A binder for this site on small ribosomal subunit protein uS8, from Candidatus Levybacteria, had to deal with several kinds of chemistry at once. Helices presented a run of glutamates and a pair of lysines, while neighbouring loops mixed nonpolar side chains with exposed backbone groups. The binder was a nanobody, numbered here sequentially along its chain. All structures and outcomes were computed from models of the interface, not measured.

Target sequence: MNYPVGDFLIRIKNAYMAGKKEVVAPSSKNILAISKILEEEGYIKKTKENKEERKIIVELSYSGRIPALSDVKLVSKPSVHEYFGKRKLMRATRAHGISVVTTNKGIMTSKKARSIGVGGELICHIS

Starting nanobody: DVQLQASGGGSVQAGGSLRLSCVASQNIFDDSSMGWYRQVPGSQRERVALIREFFLYHAGSVEGRFTISRDNAKNSIYLQMNNLKPEDSAVYYCRAKYGFDYWGQGTQVTVSS

The predicted pose of the binder on its target:
């Protein structure tokens, strides 16, 4: 599967299901951006970057046995980029968790994209 | 534009309790990650507790002693702080992540031995 962001997110989900304390993943601009969003939103504890080895280390966060992240739902890529319709934005803002979008201003949550008035393509839902 | 107002700080002896409150200017709690951070002069702010739908986090240094909670009807989050220690002395800030980061003005907690 040539979807490094999706593979990263699934790796995080699987690590949580296995009760791991951390995940090591290849570093890239997009993976780092998504990892920082997860950190800021409280789905992971911390992102550490090893620039020499081009790796990131993601520290996972638990409350007792309860993982900070319970699910990742990857969204199928559309064949053409399109602006988020009002319905998709409303679903994202009303769904449990967050939605992550790629925009011409970078990768961000759908709520931030709405706040700054940019459209983009939906990547995933995280809860 | 979300505004946060934190209160409830003060001075207390070690072993004592305090309850911090943070009121948001609008109802955002179902759609946001909210938390308490603290800062000692010369250090970075550290996350003490975080609450969002279906998840509560407490830093290891305060686990079992501090409890974050929320009251959506009052647009508020709280931090119940029990068995306070001198090392808990800091300025405590509430934070809401709602598109942007919003921070309260901070409330001082001082714990004397």

In the starting model, the binder's R47, R95 and S33 hydrogen-bonded to the backbone of target E39, E40 and E41, respectively, and its K97 formed a salt bridge with E40. Binder CDR2 lay along the target's loops, while CDR3 reached the helix bearing target K111, S115 and I116. Each mutant was made from, and compared with, the best design at that point, called the parent.

G99H, in CDR3, was predicted to be detrimental to binding. The glycine had only grazed target K111, K112 and S115, and with histidine in its place the complex could not be modelled reliably. An imidazole ring may have been too bulky so near the helix. The swap was discarded.

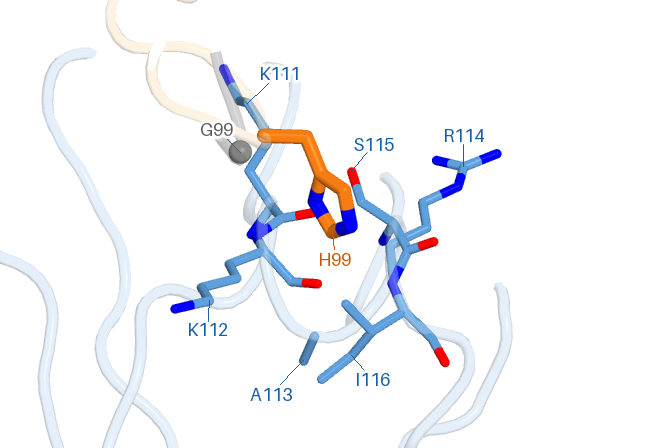
G99H, overlaid on the parent's pose, is shown beside target K111, K112 and S115, with the old side chain gray, the new one orange and target residues blue. In every panel, a dashed line is a polar contact in that particular model; some don't hold up in repeat predictions, and the text doesn't count them.

Predicted engagement of the target waned with S33G/F55V/L56M/R95N. In the parent, binder F55 lay against target Y62, S63, I66, P67 and A68, while the other three residues made hydrogen bonds to target E41, S63 and E40. The mutant had no dependable pose and was dropped. Shortening the side chains at 33, 55 and 95 could have removed support, but no one swap could be blamed.

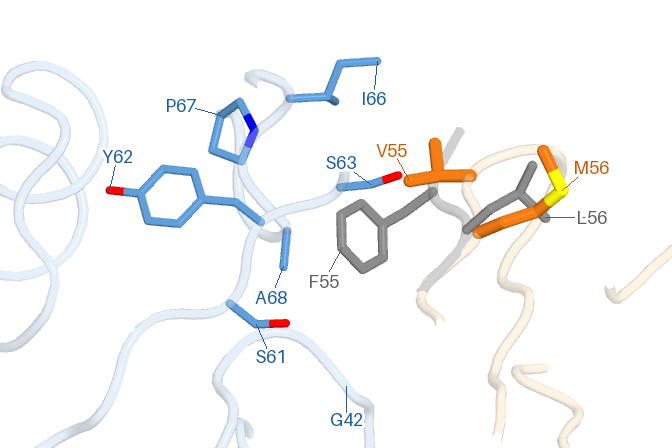
F55V and L56M are overlaid on the parent's pose near target Y62, S63, I66 and P67.

With G99A included, the binder was expected to outbind its parent. Alanine brushed target K111, K112 and S115 just as glycine had, so the contacts did not explain the gain. A methyl group restricts backbone freedom while taking little room, which may have steadied CDR3 where histidine was too large. This mutant became the parent.

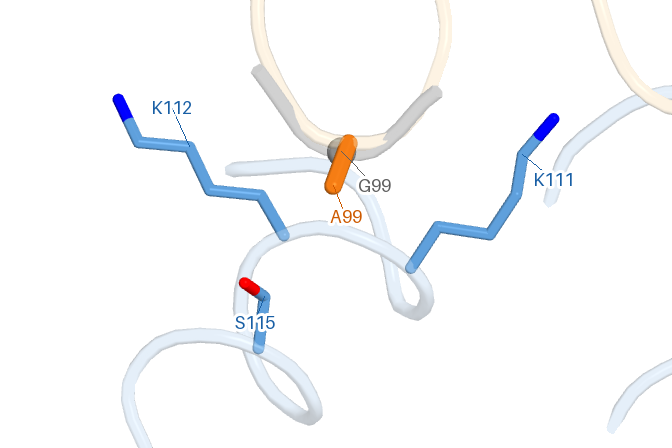
G99A is shown with target K111, K112 and S115.

E53G, in CDR2, appeared detrimental to predicted binding. The glutamate had rested against target H96 and hydrogen-bonded to it, whereas glycine made no lasting contact. The pose shifted: binder D31 left target K111 for H96, R47 took over from R95 at the backbone of target E40, and K97 slipped off target E41. These replacements apparently did not make up for the losses, and E53 stayed.

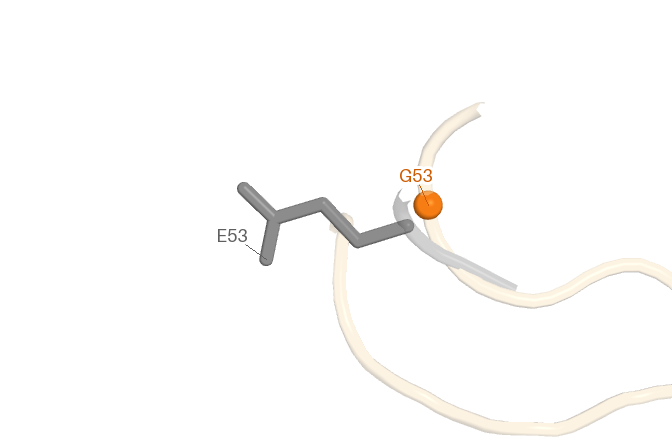
E53G is shown with the old binder overlaid on the new pose and no target residue near enough to draw.

L56G, also in CDR2, was likely to hinder binding, according to the model. The hydrogen bond to target S63 survived, since it used the binder's backbone. Elsewhere, new contacts formed with target G42, K45 and S61, but binder F55 left target I66, and E53 and R95 lost their hydrogen bonds. Glycine may have loosened the loop, and the leucine was retained.

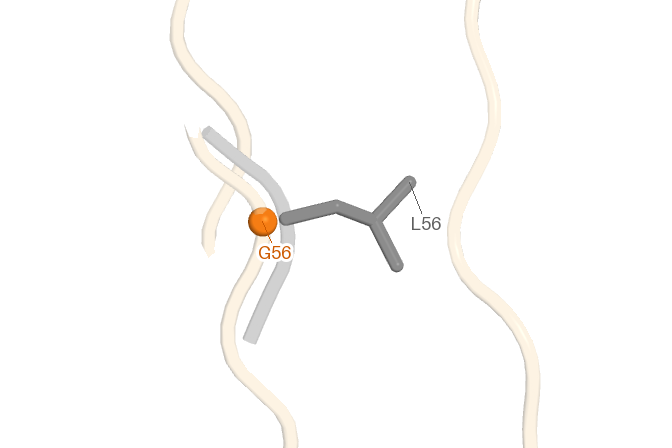
L56G is shown with no target residue near enough to draw.

Modelled engagement fell sharply with D31E/E53L/K97Y/F100Y, and no trustworthy pose emerged. The parent's D31 and E53 had hydrogen-bonded to target K111 and H96, K97 had lain along target E40 and E41, and F100 had covered target K112, S115 and I116. Leucine could not replace the polar bond, and either tyrosine might have crowded the surface, but these effects were inseparable. The set was rejected.

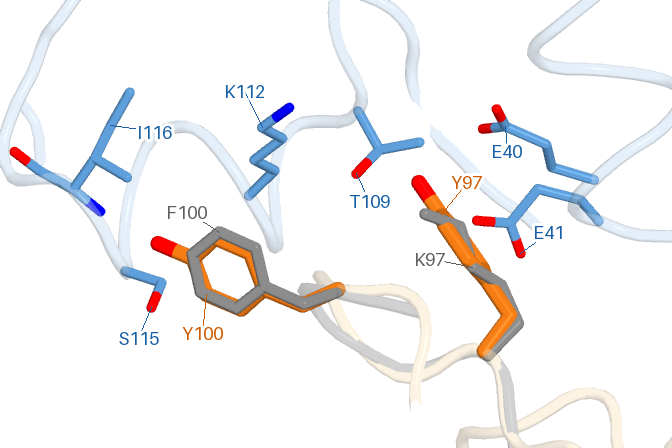
K97Y and F100Y are overlaid on the parent's pose near target E40, E41, K112, S115 and I116.

With S33V in CDR1, the binder was predicted to track its parent closely. The serine by now only skimmed target E41, and valine settled against it more fully. However, binder F55 lost contact with target I66, as did F100 with target K112. Gain and losses may have cancelled, and the parent stood.

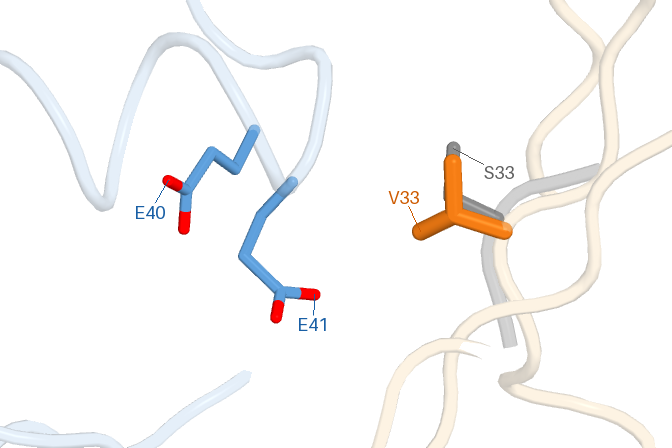
S33V is shown with target E40 and E41.

F55L appeared highly detrimental to predicted binding. The phenylalanine had spread across the target loop at Y62, S63, I66, P67 and A68, and without it the binder could not be placed with confidence. Leucine is also hydrophobic, so this patch probably needed the breadth and flatness of the ring. F55 was kept.

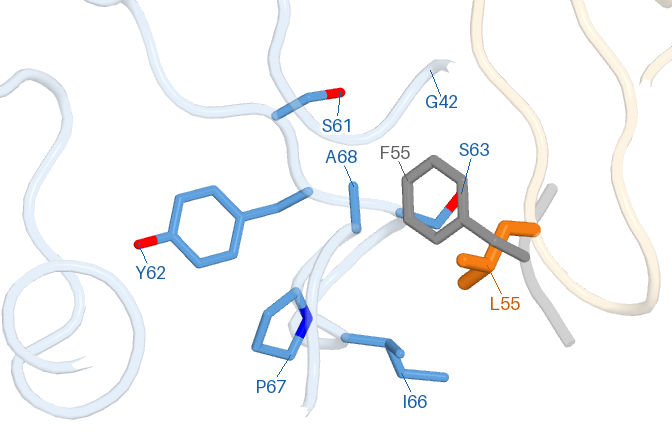
F55L is shown with target Y62, S63, I66, P67 and A68.

D31E, in CDR1, was likely neutral for binding in the model. Both residues hydrogen-bonded to target K111 through their own backbone, so lengthening the side chain while keeping its charge would be expected to matter little. The swap was not adopted.

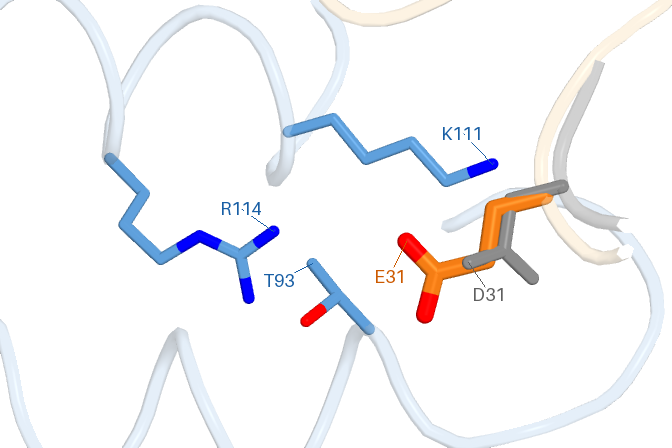
D31E is shown with target T93, K111 and R114.

Computed engagement dropped steeply with R52K, in CDR2. The arginine had leaned on target Y43 and hydrogen-bonded to the backbone of A68, whereas the lysine mutant had no reliable pose. Positive charge was preserved, which suggested that the reach and flat, hydrogen-bonding guanidinium group of arginine were what counted. R52 remained.

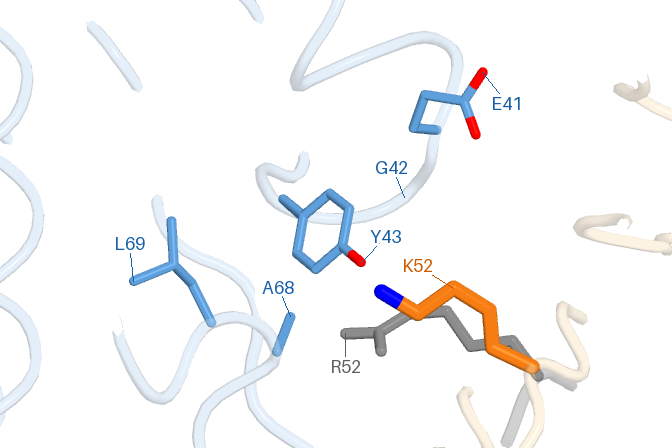
R52K is shown with target G42, Y43 and A68.

A binder carrying L50P/F55W/R95G/F100H was expected to fall far short of the parent. The swaps disturbed a light touch on target G42, the ring over the Y62 loop, the bond to the E40 backbone and the contact with the I116 helix. With no credible model of the complex, the cause could not be located, although proline could have distorted the binder's strand. None was retained.

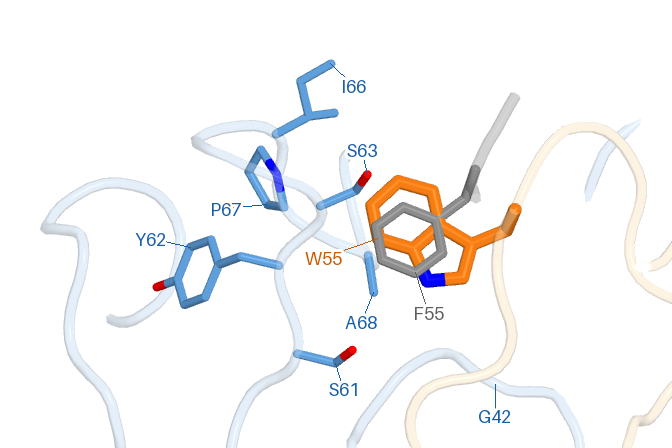
F55W is shown with target Y62, S63, I66, P67 and A68.

R52I/E53S/F55W/R95H appeared severely detrimental in the prediction. It replaced the side chains that hydrogen-bonded to target A68, H96 and E40 and enlarged the ring on the target loop, leaving the pose uncertain. Given the lysine result, losing R52 might have been enough, so the mutant said little about tryptophan at 55. It too was set aside.

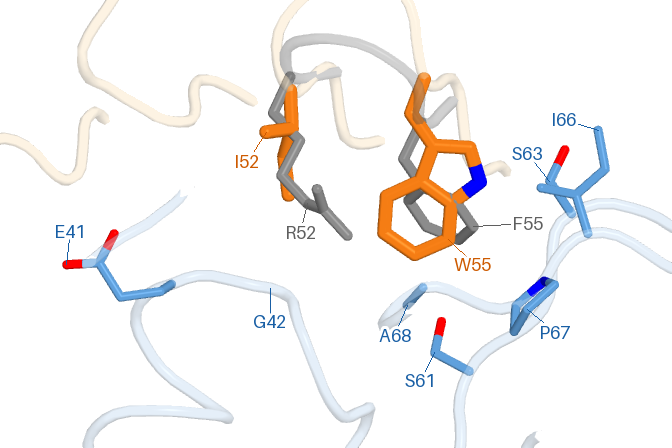
F55W and R52I are overlaid on the parent's pose near target G42, S63, I66, P67 and A68.

L50Q, in CDR2, was predicted to be very harmful to binding. Leucine had made only glancing contact with target G42, yet the glutamine mutant could not be positioned reliably. So faint a contact hardly explained the loss. A polar amide may have been poorly accommodated there, or leucine may have supported neighbouring binder side chains. L50 stayed.

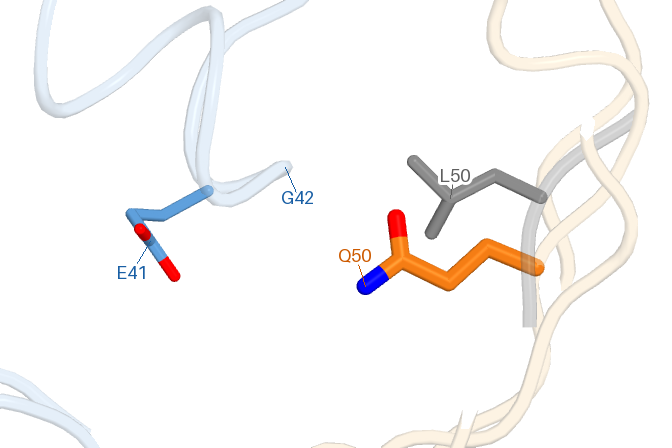
L50Q is shown with target E41 and G42.

Predicted engagement intensified with D31F/S33V/E53G/L56I, which became the parent. Binder F31 and G53 made no persistent contacts, giving up the bonds to target K111 and H96. V33 nestled against target E41, the binder's S32 gained a hydrogen bond to that glutamate, and I56 kept the backbone bond to target S63. Alone, S33V had been neutral and E53G harmful, so the gain could not be assigned to one swap, and the effect of G53 seemed to depend on its surroundings.

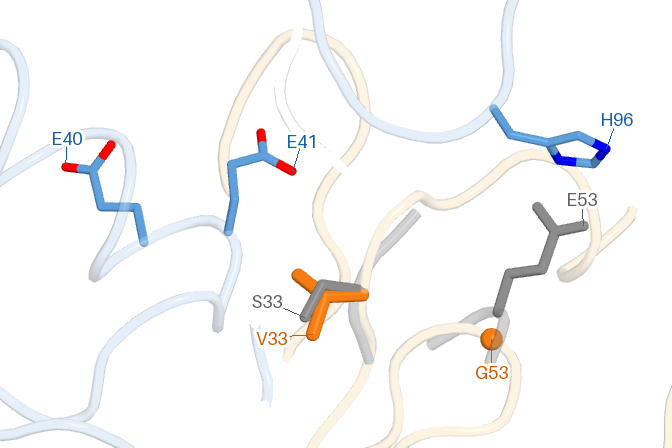
S33V and E53G are shown with target E40, E41 and H96.

With V33F/F55W/Y57D/F100I included, the binder was expected to underperform this parent badly. The original residues had met target E41, the Y62 loop, K45 and the I116 helix, respectively. Aspartate might in principle have paired with K45, but no convincing pose was found. Reshaping so many surfaces together may have spoiled the fit, and the parent was unchanged.

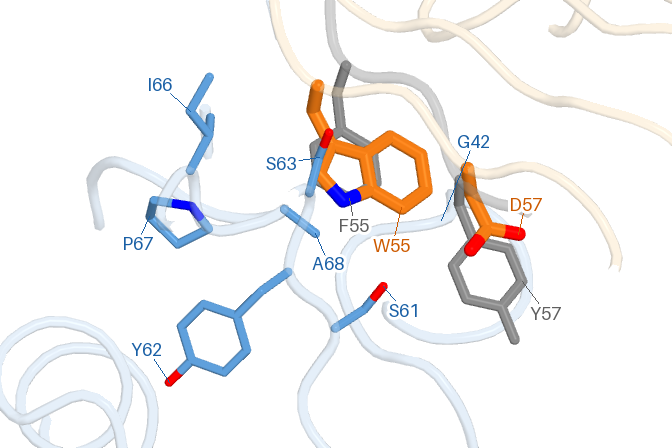
F55W and Y57D are shown with target Y62, S63, I66 and P67.

S32V/L50V/Y98K/A99P appeared strongly detrimental to computed binding, and its pose was unresolved. Valine removed the hydroxyl that bonded to target E41 and shortened the side chain over target G42. Lysine introduced a like charge where tyrosine had met target K111, and proline constrained CDR3. Any of these could have contributed, and all were discarded.

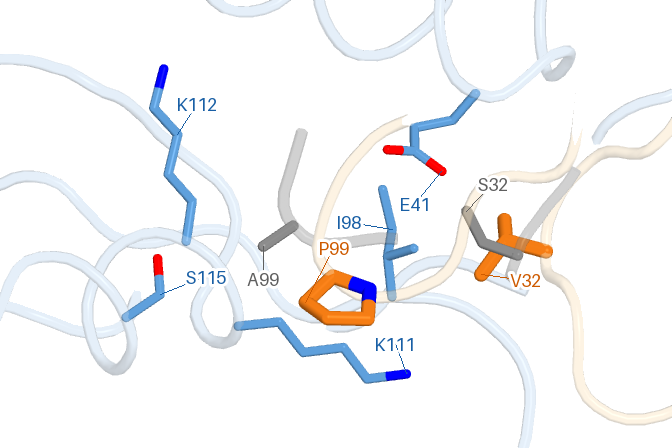
A99P and S32V are shown with target E41, K111, K112 and S115.

K97L, in CDR3, was likely to leave predicted binding about the same. The lysine had lain along target E40 and E41, forming a salt bridge with E41 in this parent. Leucine lost the bridge but still touched both glutamates, and binder R95 gained contact with E40. The hydrocarbon part of lysine may therefore have supplied much of its value. The parent kept K97.

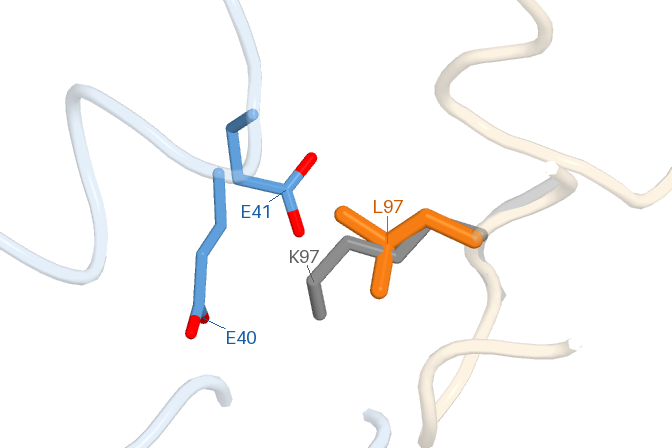
K97L is shown with target E40 and E41.

Modelled engagement strengthened with Y98A, in CDR3. The tyrosine had rested on target K111, whereas alanine merely brushed target E41, and the binder's framework residue R47 gained a hydrogen bond to the backbone of target I44. Removing the ring may have let the nanobody seat itself better. This mutant took over as parent.

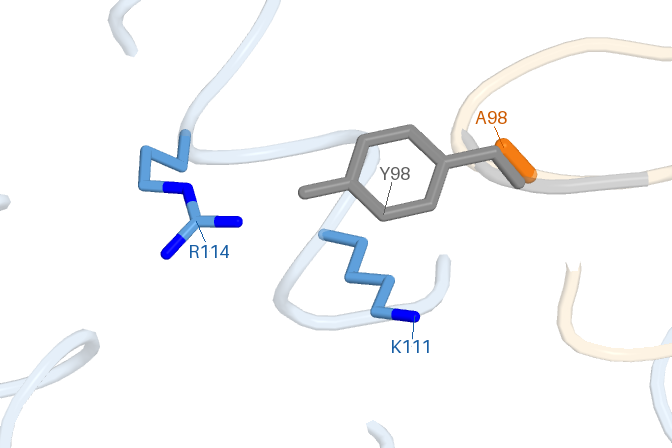
Y98A is shown with target K111 and R114.

With L50R included, the binder was predicted to underperform its parent by a wide margin. Arginine kept the contact with target G42 and added hydrogen bonds to the backbone of E39 and I44, but binder R47 lost those same bonds, turning instead to a salt bridge with E39. Binder I56 also lost its bond to target S63. The new arginine seemed to displace a working neighbour, and, as with glutamine, a polar group suited this position poorly. The swap was rejected.

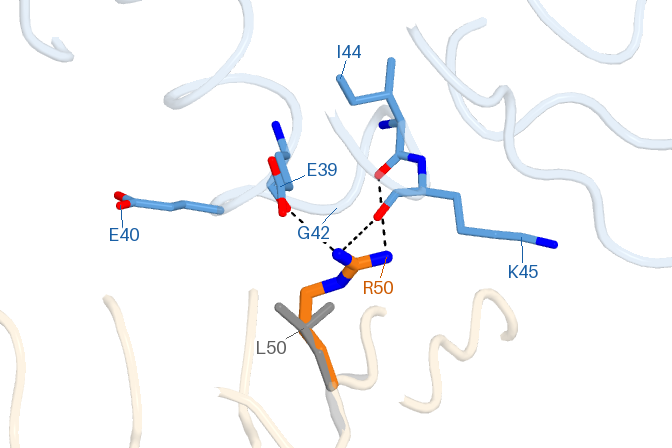
L50R is shown near target E39, G42 and I44, with the old binder overlaid on the new pose.

The best design overall thus carried D31F/S33V/E53G/L56I/Y98A/G99A. It was predicted to bind far better than the starting nanobody, although confidence in its interface was only moderate.

Final nanobody: DVQLQASGGGSVQAGGSLRLSCVASQNIFDFSVMGWYRQVPGSQRERVALIRGFFIYHAGSVEGRFTISRDNAKNSIYLQMNNLKPEDSAVYYCRAKAAFDYWGQGTQVTVSS

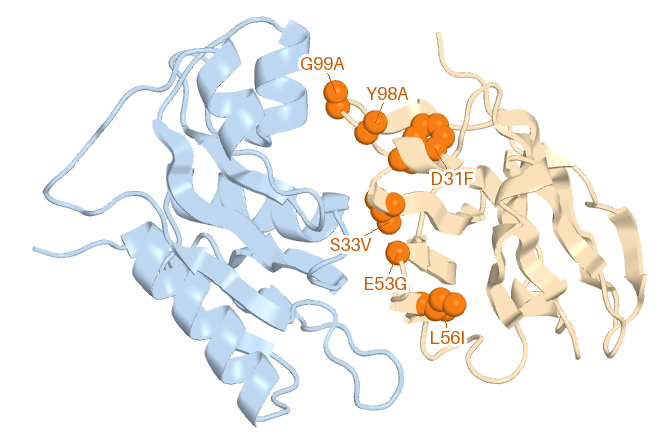
The final complex is shown with the target pale blue, the binder pale orange and the side chains that differ from the start as orange spheres.

The predictions favored a binder anchored on the target's loops by CDR2. The clearest preferences were phenylalanine at 55 over target Y62, S63 and I66 to A68, arginine at 52 against target Y43 and the backbone of G42 and A68, and leucine at 50 over target G42. Position 56 bonded through its backbone but did better with a hydrophobic side chain than with glycine.

Along the target's glutamates, the favored design used R47 and R95 to bond to backbone groups, with S32 and V33 meeting target E41. Position 97 accepted either lysine or leucine. Near the target's K111 helix, alanines were favored at 98 and 99, while F100 covered target S115 and I116. The roles of R47, R95, S32 and F100 rested on modelled contacts, since none was swapped alone.

The predictions argued against bulk at 98 and 99, polar or charged side chains at 50, and even conservative replacements such as R52K and F55L. They also disfavored new hydrogen bonds won at the expense of those a neighbouring residue already made.